A binder for this site on an acylphosphatase from Gammaproteobacteria faces a mixed chemical problem. The largely helical surface sets nonpolar side chains among amides and charged groups, so covering it means displacing water from atoms that then need new hydrogen-bond partners.

The target sequence is: MAKICISAFVAGKVQGVWFRKSTMDEALSYGLTGWVRNLSDGRVQVMLCGESNAVRQVEAWLQIGPALANVAQVISESLPYDESFNGFVMRGDEREC

The starting minibinder, 85 residues long, is: EEEYLWVTALMSKEQFEAIYRAFRPKILLAKRLEDGTRIFAVPRSLVSRAEIERLARELGIRPRIIVKEGEEVIINGVRYSFRSR

This is the structural model for those sequences.
């Protein structure tokens, strides 16, 4: 089975609604590695790495989000698999320049 | 090449969530267009046209289903793909 990474940006009502925790829980349930963080512009950024089918399931879930979220847009890009990540972690708020 | 069912329909977040839960972990792509149209793909070997049509009727969704060999499709002039490269 092929392994991939996906970098995704999630826009909408996605901060302050437990999006990061929910993403981590979903990702861990599929054995994925990577991270999730809030961006200063109000979006959520997610790195998902693992078996391609499992990554695709969590990518699809980003269109839904947790109950309190209102996802307006998910823009994602496939990347080569990166084995450097340990587990799946929530990162603190960061500003992207 | 494996065949896939590409399903296109106008649907709400709640309708798509029901589909996601019914067919996980078999969904290979999910996109939402600005008008609320959603597109997803499943392997034909794992999910039948009839299963999709039955769930769509229960949810009140009017799906368009395309059977396609390979990991990409063109729908209304737009290319969609889930290949891992």
């Amino acid at each position: 089975m092929a392994k991939i990474c996906i970098s995704a940006f999630v826009a909408g009502k996605v901060q302050g609604v437990w999006f990061r925790k929910s993403t981590m829980d979903e990702a861990l349930s599929y054995g994925l590695t990577g991270w999730v963080r809030n961006l200063s512009d109000g979006r959520v950024q997610v790195m998902l790495c693992g078996e391609s089918n499992a990554v695709r399931q969590v990518e699809a879930w980003l269109q839904i989000g947790p109950a309190l979220a209102n996802v307006a847009q998910v823009i994602s890009e496939s990347l080569p698999y990166d084995e450097s990540f340990n587990g799946f972690v929530m990162r603190g708020d960061e500003r992207e320049c | 090449e494996e065949e896939y069912l590409w399903v296109t329909a106008l649907m709400s977040k709640e309708q798509f969530e029901a589909i996601y839960r019914a067919f996980r972990p078999k969904i290979l792509l999910a996109k939402r267009l600005e008008d609320g149209t959603r597109i997803f793909a499943v392997p034909r070997s794992l999910v039948s046209r009839a299963e999709i049509e039955r769930l769509a009727r229960e949810l009140g969704i009017r799906p368009r289903i395309i059977v396609k060999e390979g990991e990409e499709v063109i729908i209304n002039g737009v290319r969609y793909s889930f290949r891992s490269r």

Every structure and binding effect here is computed, not measured. All replacements are in the binder, and target residues are identified as such.

Will F16Y let the binder engage the target more strongly? No, about as strongly, by prediction. The replacement adds a hydroxyl to a ring in the binder's first helix. Neither version can be placed reliably on the target, so there are no contacts to compare, and the starting design stays.

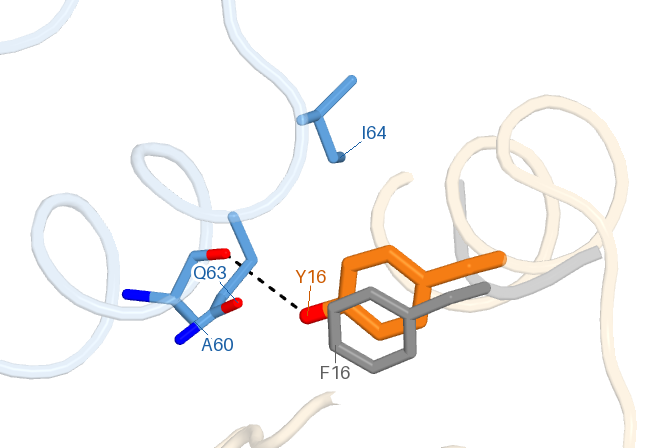
F16Y with target A60, Q63 and I64; close-ups show the old side chain in gray, the new in orange and target residues in blue. Dashes in these pictures mark polar contacts in a single prediction; the discussion ignores those that don't recur across predictions.

Would ordering E17R+P25G give me a better binder than I have now? Yes, a far better one is predicted, and it becomes the best design so far. A well-defined complex now appears. In the first helix, R17 rests against target I64 and hydrogen-bonds to the backbone of target G65, while the loop backbone at G25 bonds to target Y30 and Q57. Glycine offers flexibility and an amide hydrogen that proline lacks, which may help, but neither replacement can be credited alone.

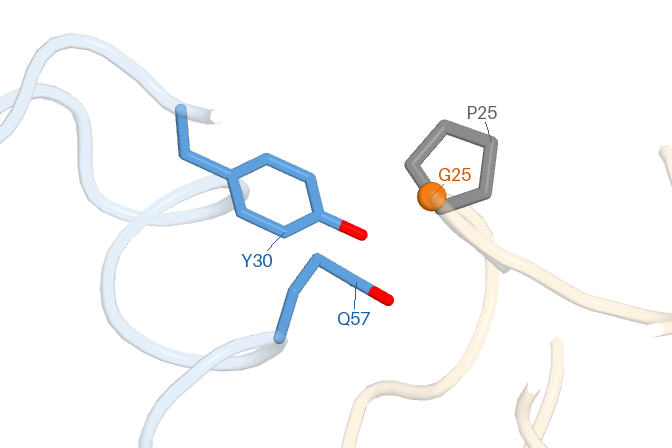
P25G with target Y30 and Q57.

Should F16M be avoided? In this design, yes: predicted binding drops, so F16 stays. Methionine lies against target I64 as phenylalanine does, but binder A30 and R38 lose their hydrogen bonds to target Q63. The flexible chain may support the neighboring contacts less well in this particular setting.

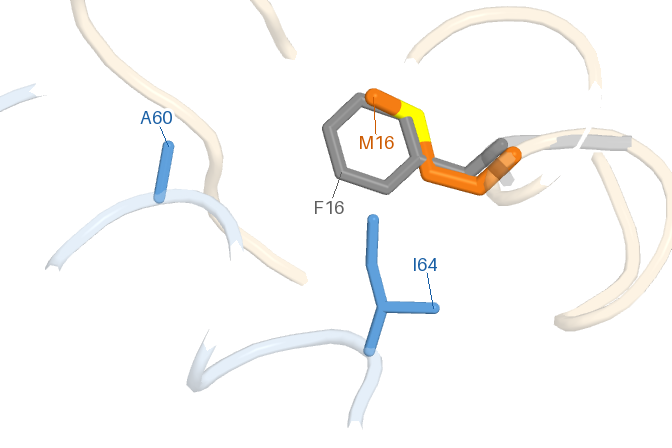
F16M with target A60 and I64.

Would F16W hurt how this binder sticks to the target? Yes, it is predicted to hurt badly, and it is dropped. F16 sits against target I64, whereas the tryptophan variant has no dependable binding position. The double ring is plausibly too bulky for the space.

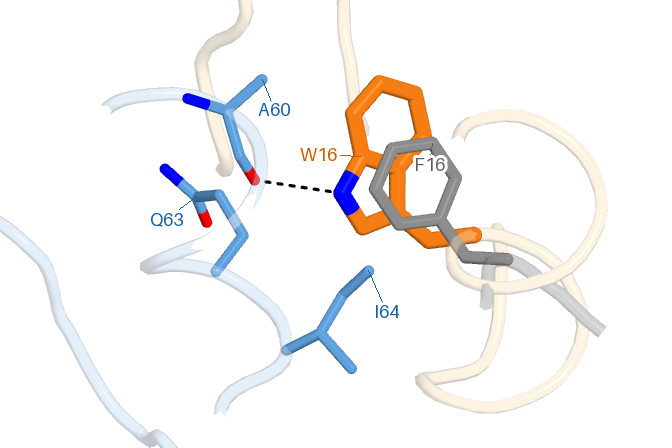
F16W with target A60, Q63 and I64.

Will G25A+I27L let the binder engage the target more strongly? No, far less strongly in the model, so neither is kept. Beforehand, the loop backbone hydrogen-bonds to target Y30 through G25, and to target Q57 through both positions. Afterward, no convincing complex forms. An added methyl or a shifted branch point could disturb the loop's shape, though their effects cannot be separated.

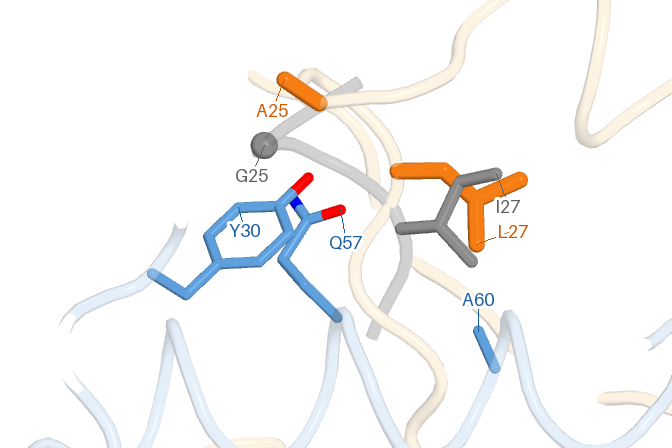
G25A+I27L with target Y30, Q57 and A60.

Would ordering L28R+R38S give me a better binder? Yes, a better one is expected, and both replacements carry forward. On the second strand, L28 only grazes target N53, R56 and Q57, while R28 lies against target N53 and hydrogen-bonds to it. On the third, S38 gives up arginine's bond to the backbone of target Q63. Elsewhere, binder K13 trades bonds to the target backbone for one to target N70, and binder Y20 meets target A60 but loses its bond to target Y30. Arginine may suit the polar surroundings of position 28 better than leucine, although the gain belongs to the pair.

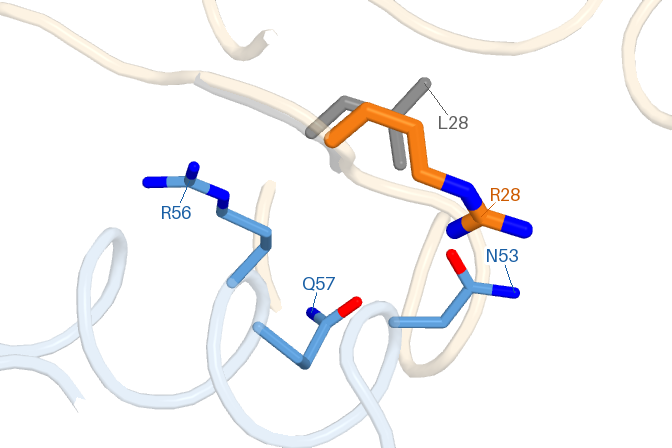
L28R with target N53, R56 and Q57.

Should K13I+R28K be avoided? Yes, predicted binding drops sharply, and the pair is discarded. In the first helix, I13 keeps lysine's contact with target I64 but cannot replace its hydrogen bond to target N70. K28 remains positive, yet loses the bond to target N53 and merely brushes that region. These losses probably outweigh new contacts from binder Y20 to target I64 and binder G25 to target N53.

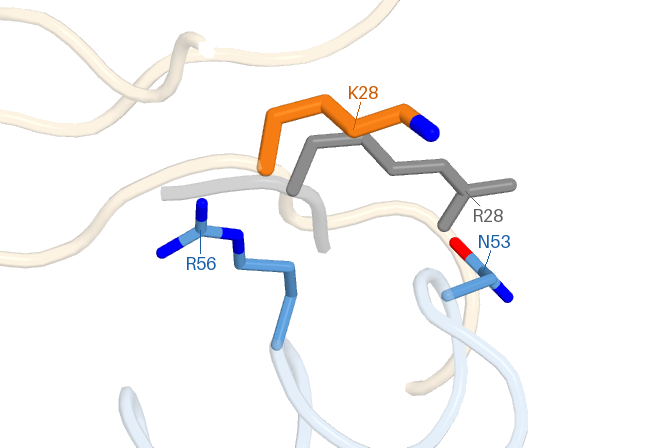
R28K with target N53 and R56.

Would S38W hurt how this binder sticks? No, it is actually predicted to help, and W38 joins the best design so far. Serine makes no lasting contact, whereas tryptophan reaches target Q63 and I64. Its broad ring likely shields nonpolar surface that serine leaves open, more than offsetting binder Y20's lost contact with target A60.

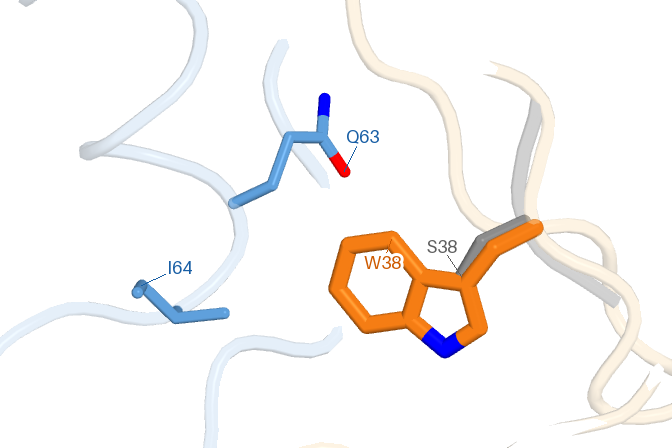
S38W with target Q63 and I64.

Will Y20N+I27L let the binder engage more strongly? No, modelled binding is far weaker, and neither is retained. From the first helix, Y20 nestles among target E26, Q57, W61 and I64, hydrogen-bonding to the first two. Asparagine keeps only bonds to target Q57. L27 loses the loop's bond from that position to target Q57, and binder F82 no longer rests on target R56. Losing the ring is a plausible cause, but I27L may contribute.

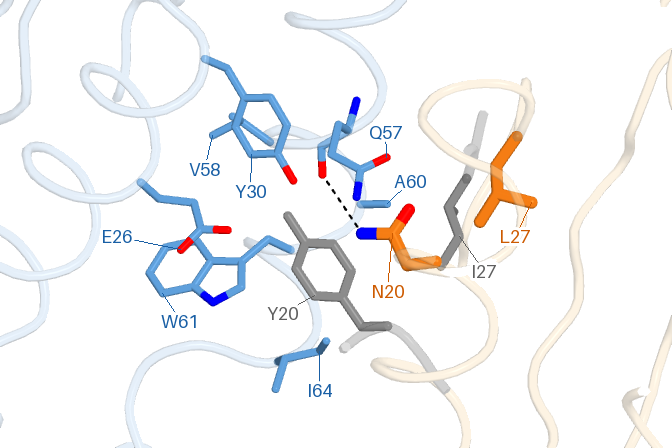
Y20N+I27L with surrounding target residues, including E26, Q57, W61 and I64.

Would ordering L29F give me a better binder than I have now? Yes, according to the prediction, so F29 is carried forward. Neither residue at this second-strand position touches the target consistently, and the contacts do not explain the gain.

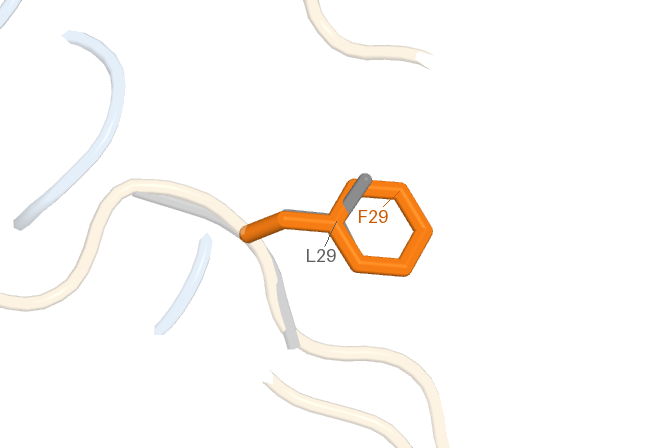
L29F, with no target residue near enough to draw.

Should R24K+E69S be avoided? Not necessarily; it is computed to be neutral, and the best design so far stands. In the loop, R24 forms a salt bridge with target E26, hydrogen-bonds to target S29 and Y30, and lies along the latter's ring. Lysine keeps only the ring contact. Position 69, on the fourth strand, has no stable target contact either way. Arginine's polar bonds may add little because water competes for them.

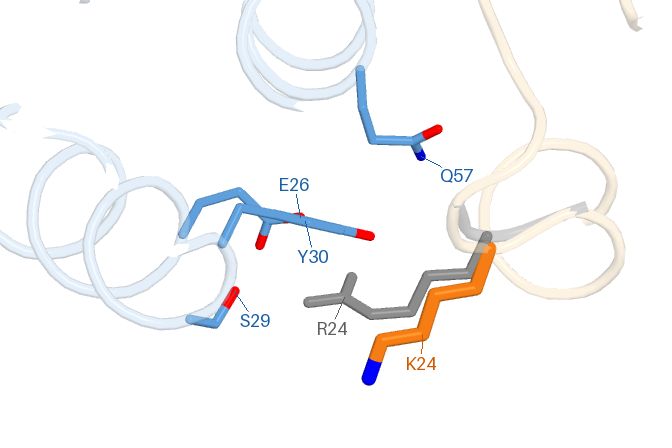
R24K with target E26, S29, Y30 and Q57.

Would F82R hurt how this binder sticks to the target? Yes, it is predicted to hurt, so F82 remains. This loop position keeps its backbone hydrogen bond to target R56, but a ring lying against that arginine gives way to a nearby positive charge. Lost packing and repulsion could both contribute.

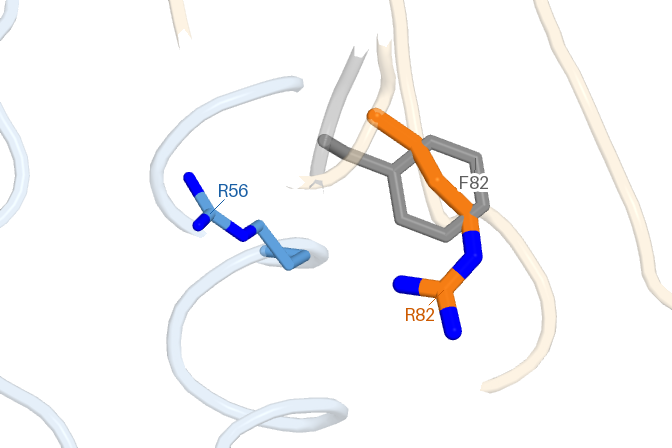
F82R with target R56.

Will R24H let the binder engage the target more strongly? No, it is expected to bind about as strongly, and R24 stays. Histidine still rests on target Y30 and hydrogen-bonds to it, but lacks the links to target E26 and S29. Binder K13 gains a bond to the backbone of target A67. The salt bridge again looks dispensable.

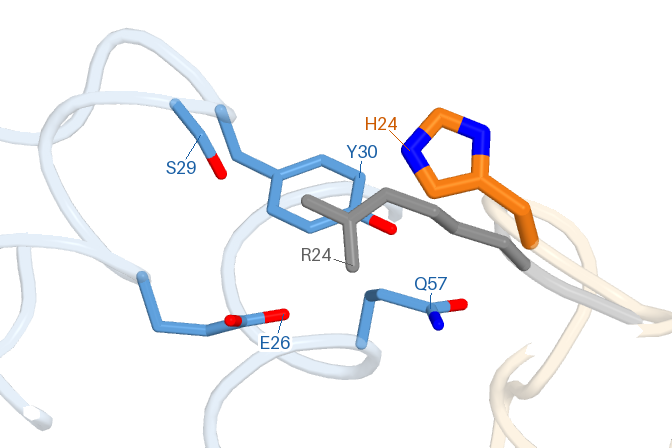
R24H with target E26, S29, Y30 and Q57.

Would ordering F82D give me a better binder? No, a worse one is predicted, and it is set aside. Aspartate preserves the backbone bond to target R56 but loses the packing, and forms no salt bridge despite its opposite charge. Since either charge does worse here, the ring's contact is probably what matters.

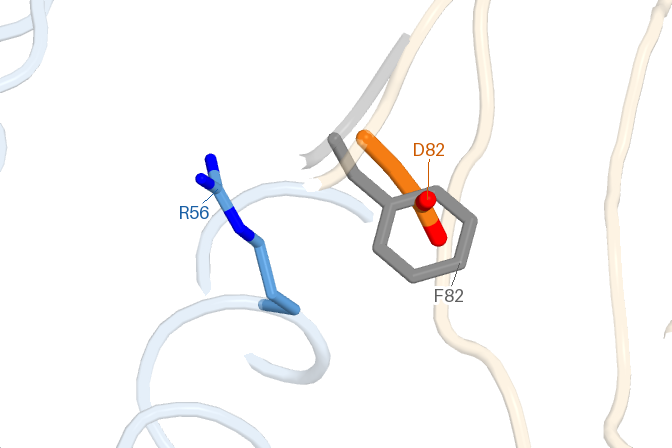
F82D with target R56.

Should A30E+R83M be avoided? Yes, computed binding falls steeply, so neither is kept. On the second strand, A30 fits against target A60, a contact that glutamate loses. In the loop, M83 gives up arginine's faint touch on target R56. The binder shifts, bringing its F29 and W38 onto target A60, while its Y20 loses a hydrogen bond to target Q57 and packing against target Q57 and I64. A large charged group may not fit alanine's space, though R83M is not tested separately.

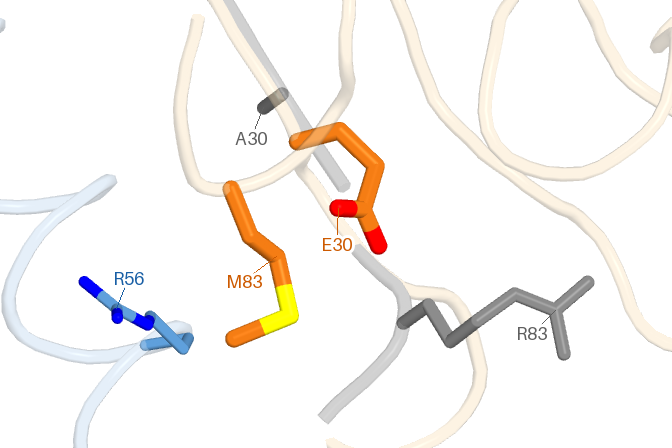
A30E+R83M with target R56, the old binder overlaid on the new pose.

Would F16M+K68S hurt how this binder sticks? No, the prediction shows no real effect, and the best design so far is unchanged. M16 maintains the contact with target I64, position 68 on the fourth strand has no persistent target partner either way, and binder K13 gains a bond to the backbone of target A67. F16M alone was unfavorable earlier. Perhaps W38, which also covers target I64, now compensates, but other intervening replacements or K68S could be responsible.

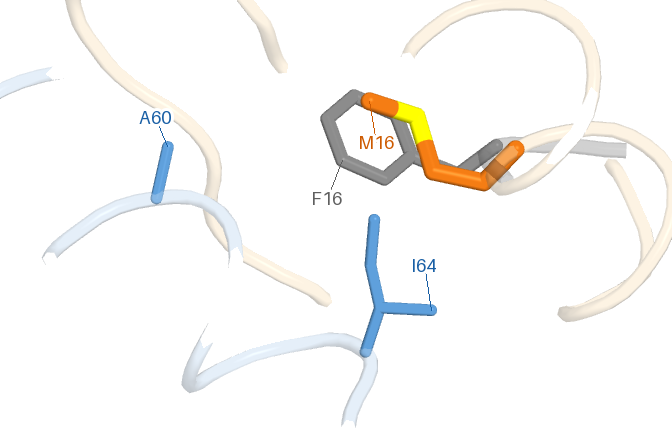
F16M with target A60 and I64.

Will S84Q let the binder engage more strongly? No, about as strongly in the model, so S84 stays. Serine in this terminal loop skims target I4 and R56, while the longer glutamine settles against target I4 and hydrogen-bonds to target S78. Ordering a mobile chain end may cost as much as those contacts return.

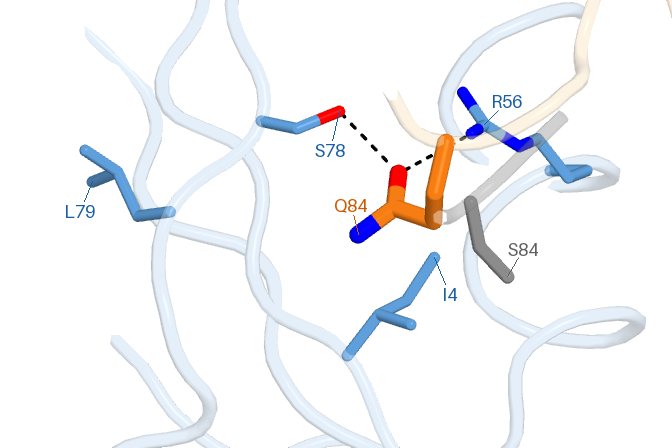
S84Q with target I4, R56, S78 and L79.

Would ordering R28T give me a better binder than I have now? No, a worse one is expected, and R28 is retained. Threonine loses the packing and hydrogen bond with target N53, making only glancing contact with target R56 and Q57. Binder Y20 also loses part of its hold on target Q57. This single replacement suggests that arginine's reach and hydrogen-bonding tip matter here.

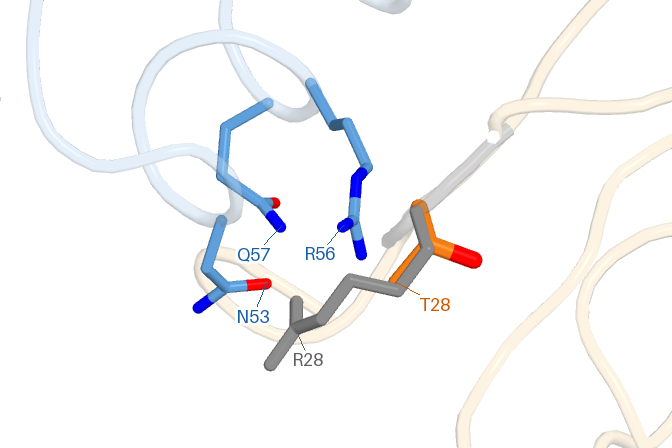
R28T with target N53, R56 and Q57.

Should Y20R+W38R be avoided? Yes, predicted binding is far poorer, and the pair is rejected. Y20 spans target E26, Q57, A60, W61 and I64, while W38 covers target Q63 and I64. With arginines at both positions, the binder has no reliable placement. Flexible, charged chains probably substitute poorly for rings around this nonpolar patch, though each one's share is unknown.

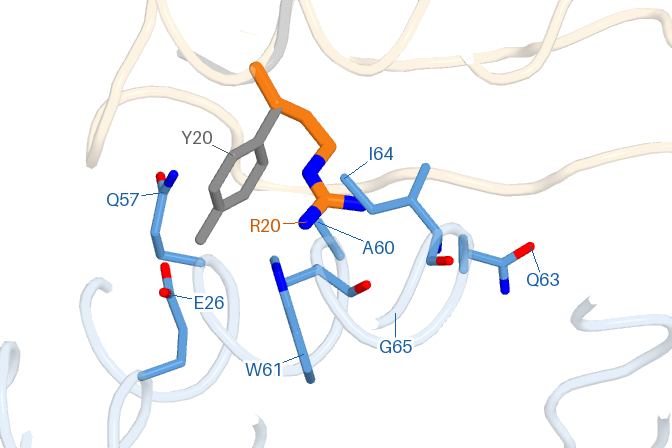
Y20R overlaid on the earlier design's pose, with target residues including E26, Q57, W61 and I64.

The best design overall carries E17R+P25G+L28R+L29F+R38W. It is predicted to bind far better than the start, with a confidently modelled interface.

Its sequence is: EEEYLWVTALMSKEQFRAIYRAFRGKIRFAKRLEDGTWIFAVPRSLVSRAEIERLARELGIRPRIIVKEGEEVIINGVRYSFRSR

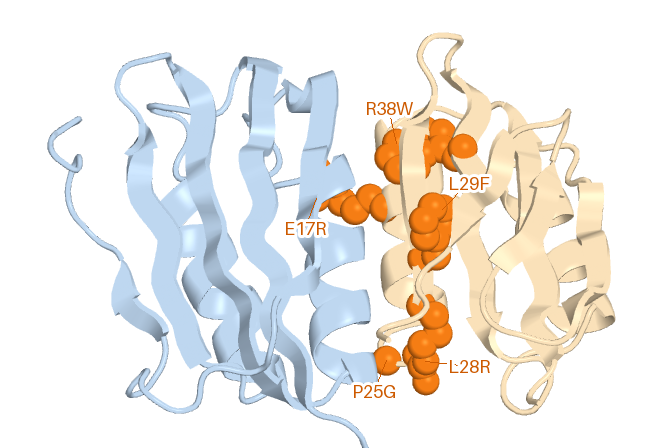
The whole final complex, with the target pale blue, the binder pale orange and side chains that differ from the start as orange spheres.

For this target, the predictions favor nonpolar cover around its I64, supplied by binder K13, F16, R17, Y20 and W38. Tryptophan beats serine at 38, and tyrosine at 20 combines broad packing with hydrogen bonds, although it is only ever replaced in pairs. Phenylalanine is the safest choice at 16, with methionine tolerated in one setting.

On the polar side, they favor a binder loop with G25 and I27, whose backbone from 25 to 27 bonds to target Q57, and an arginine at 28 that reaches target N53. Phenylalanine is preferred at 82, against target R56, and at 29 for reasons the contacts leave open. Binder position 24 accepts alternatives that still touch target Y30, and positions 68, 69 and 84 appear tolerant.

The predictions argue against tryptophan at 16, threonine at 28 and either charge at 82. With less certainty about the individual cause, they also discourage altering G25 or I27, removing the ring at 20, combining K13I with R28K, or putting glutamate where the binder's small A30 meets target A60.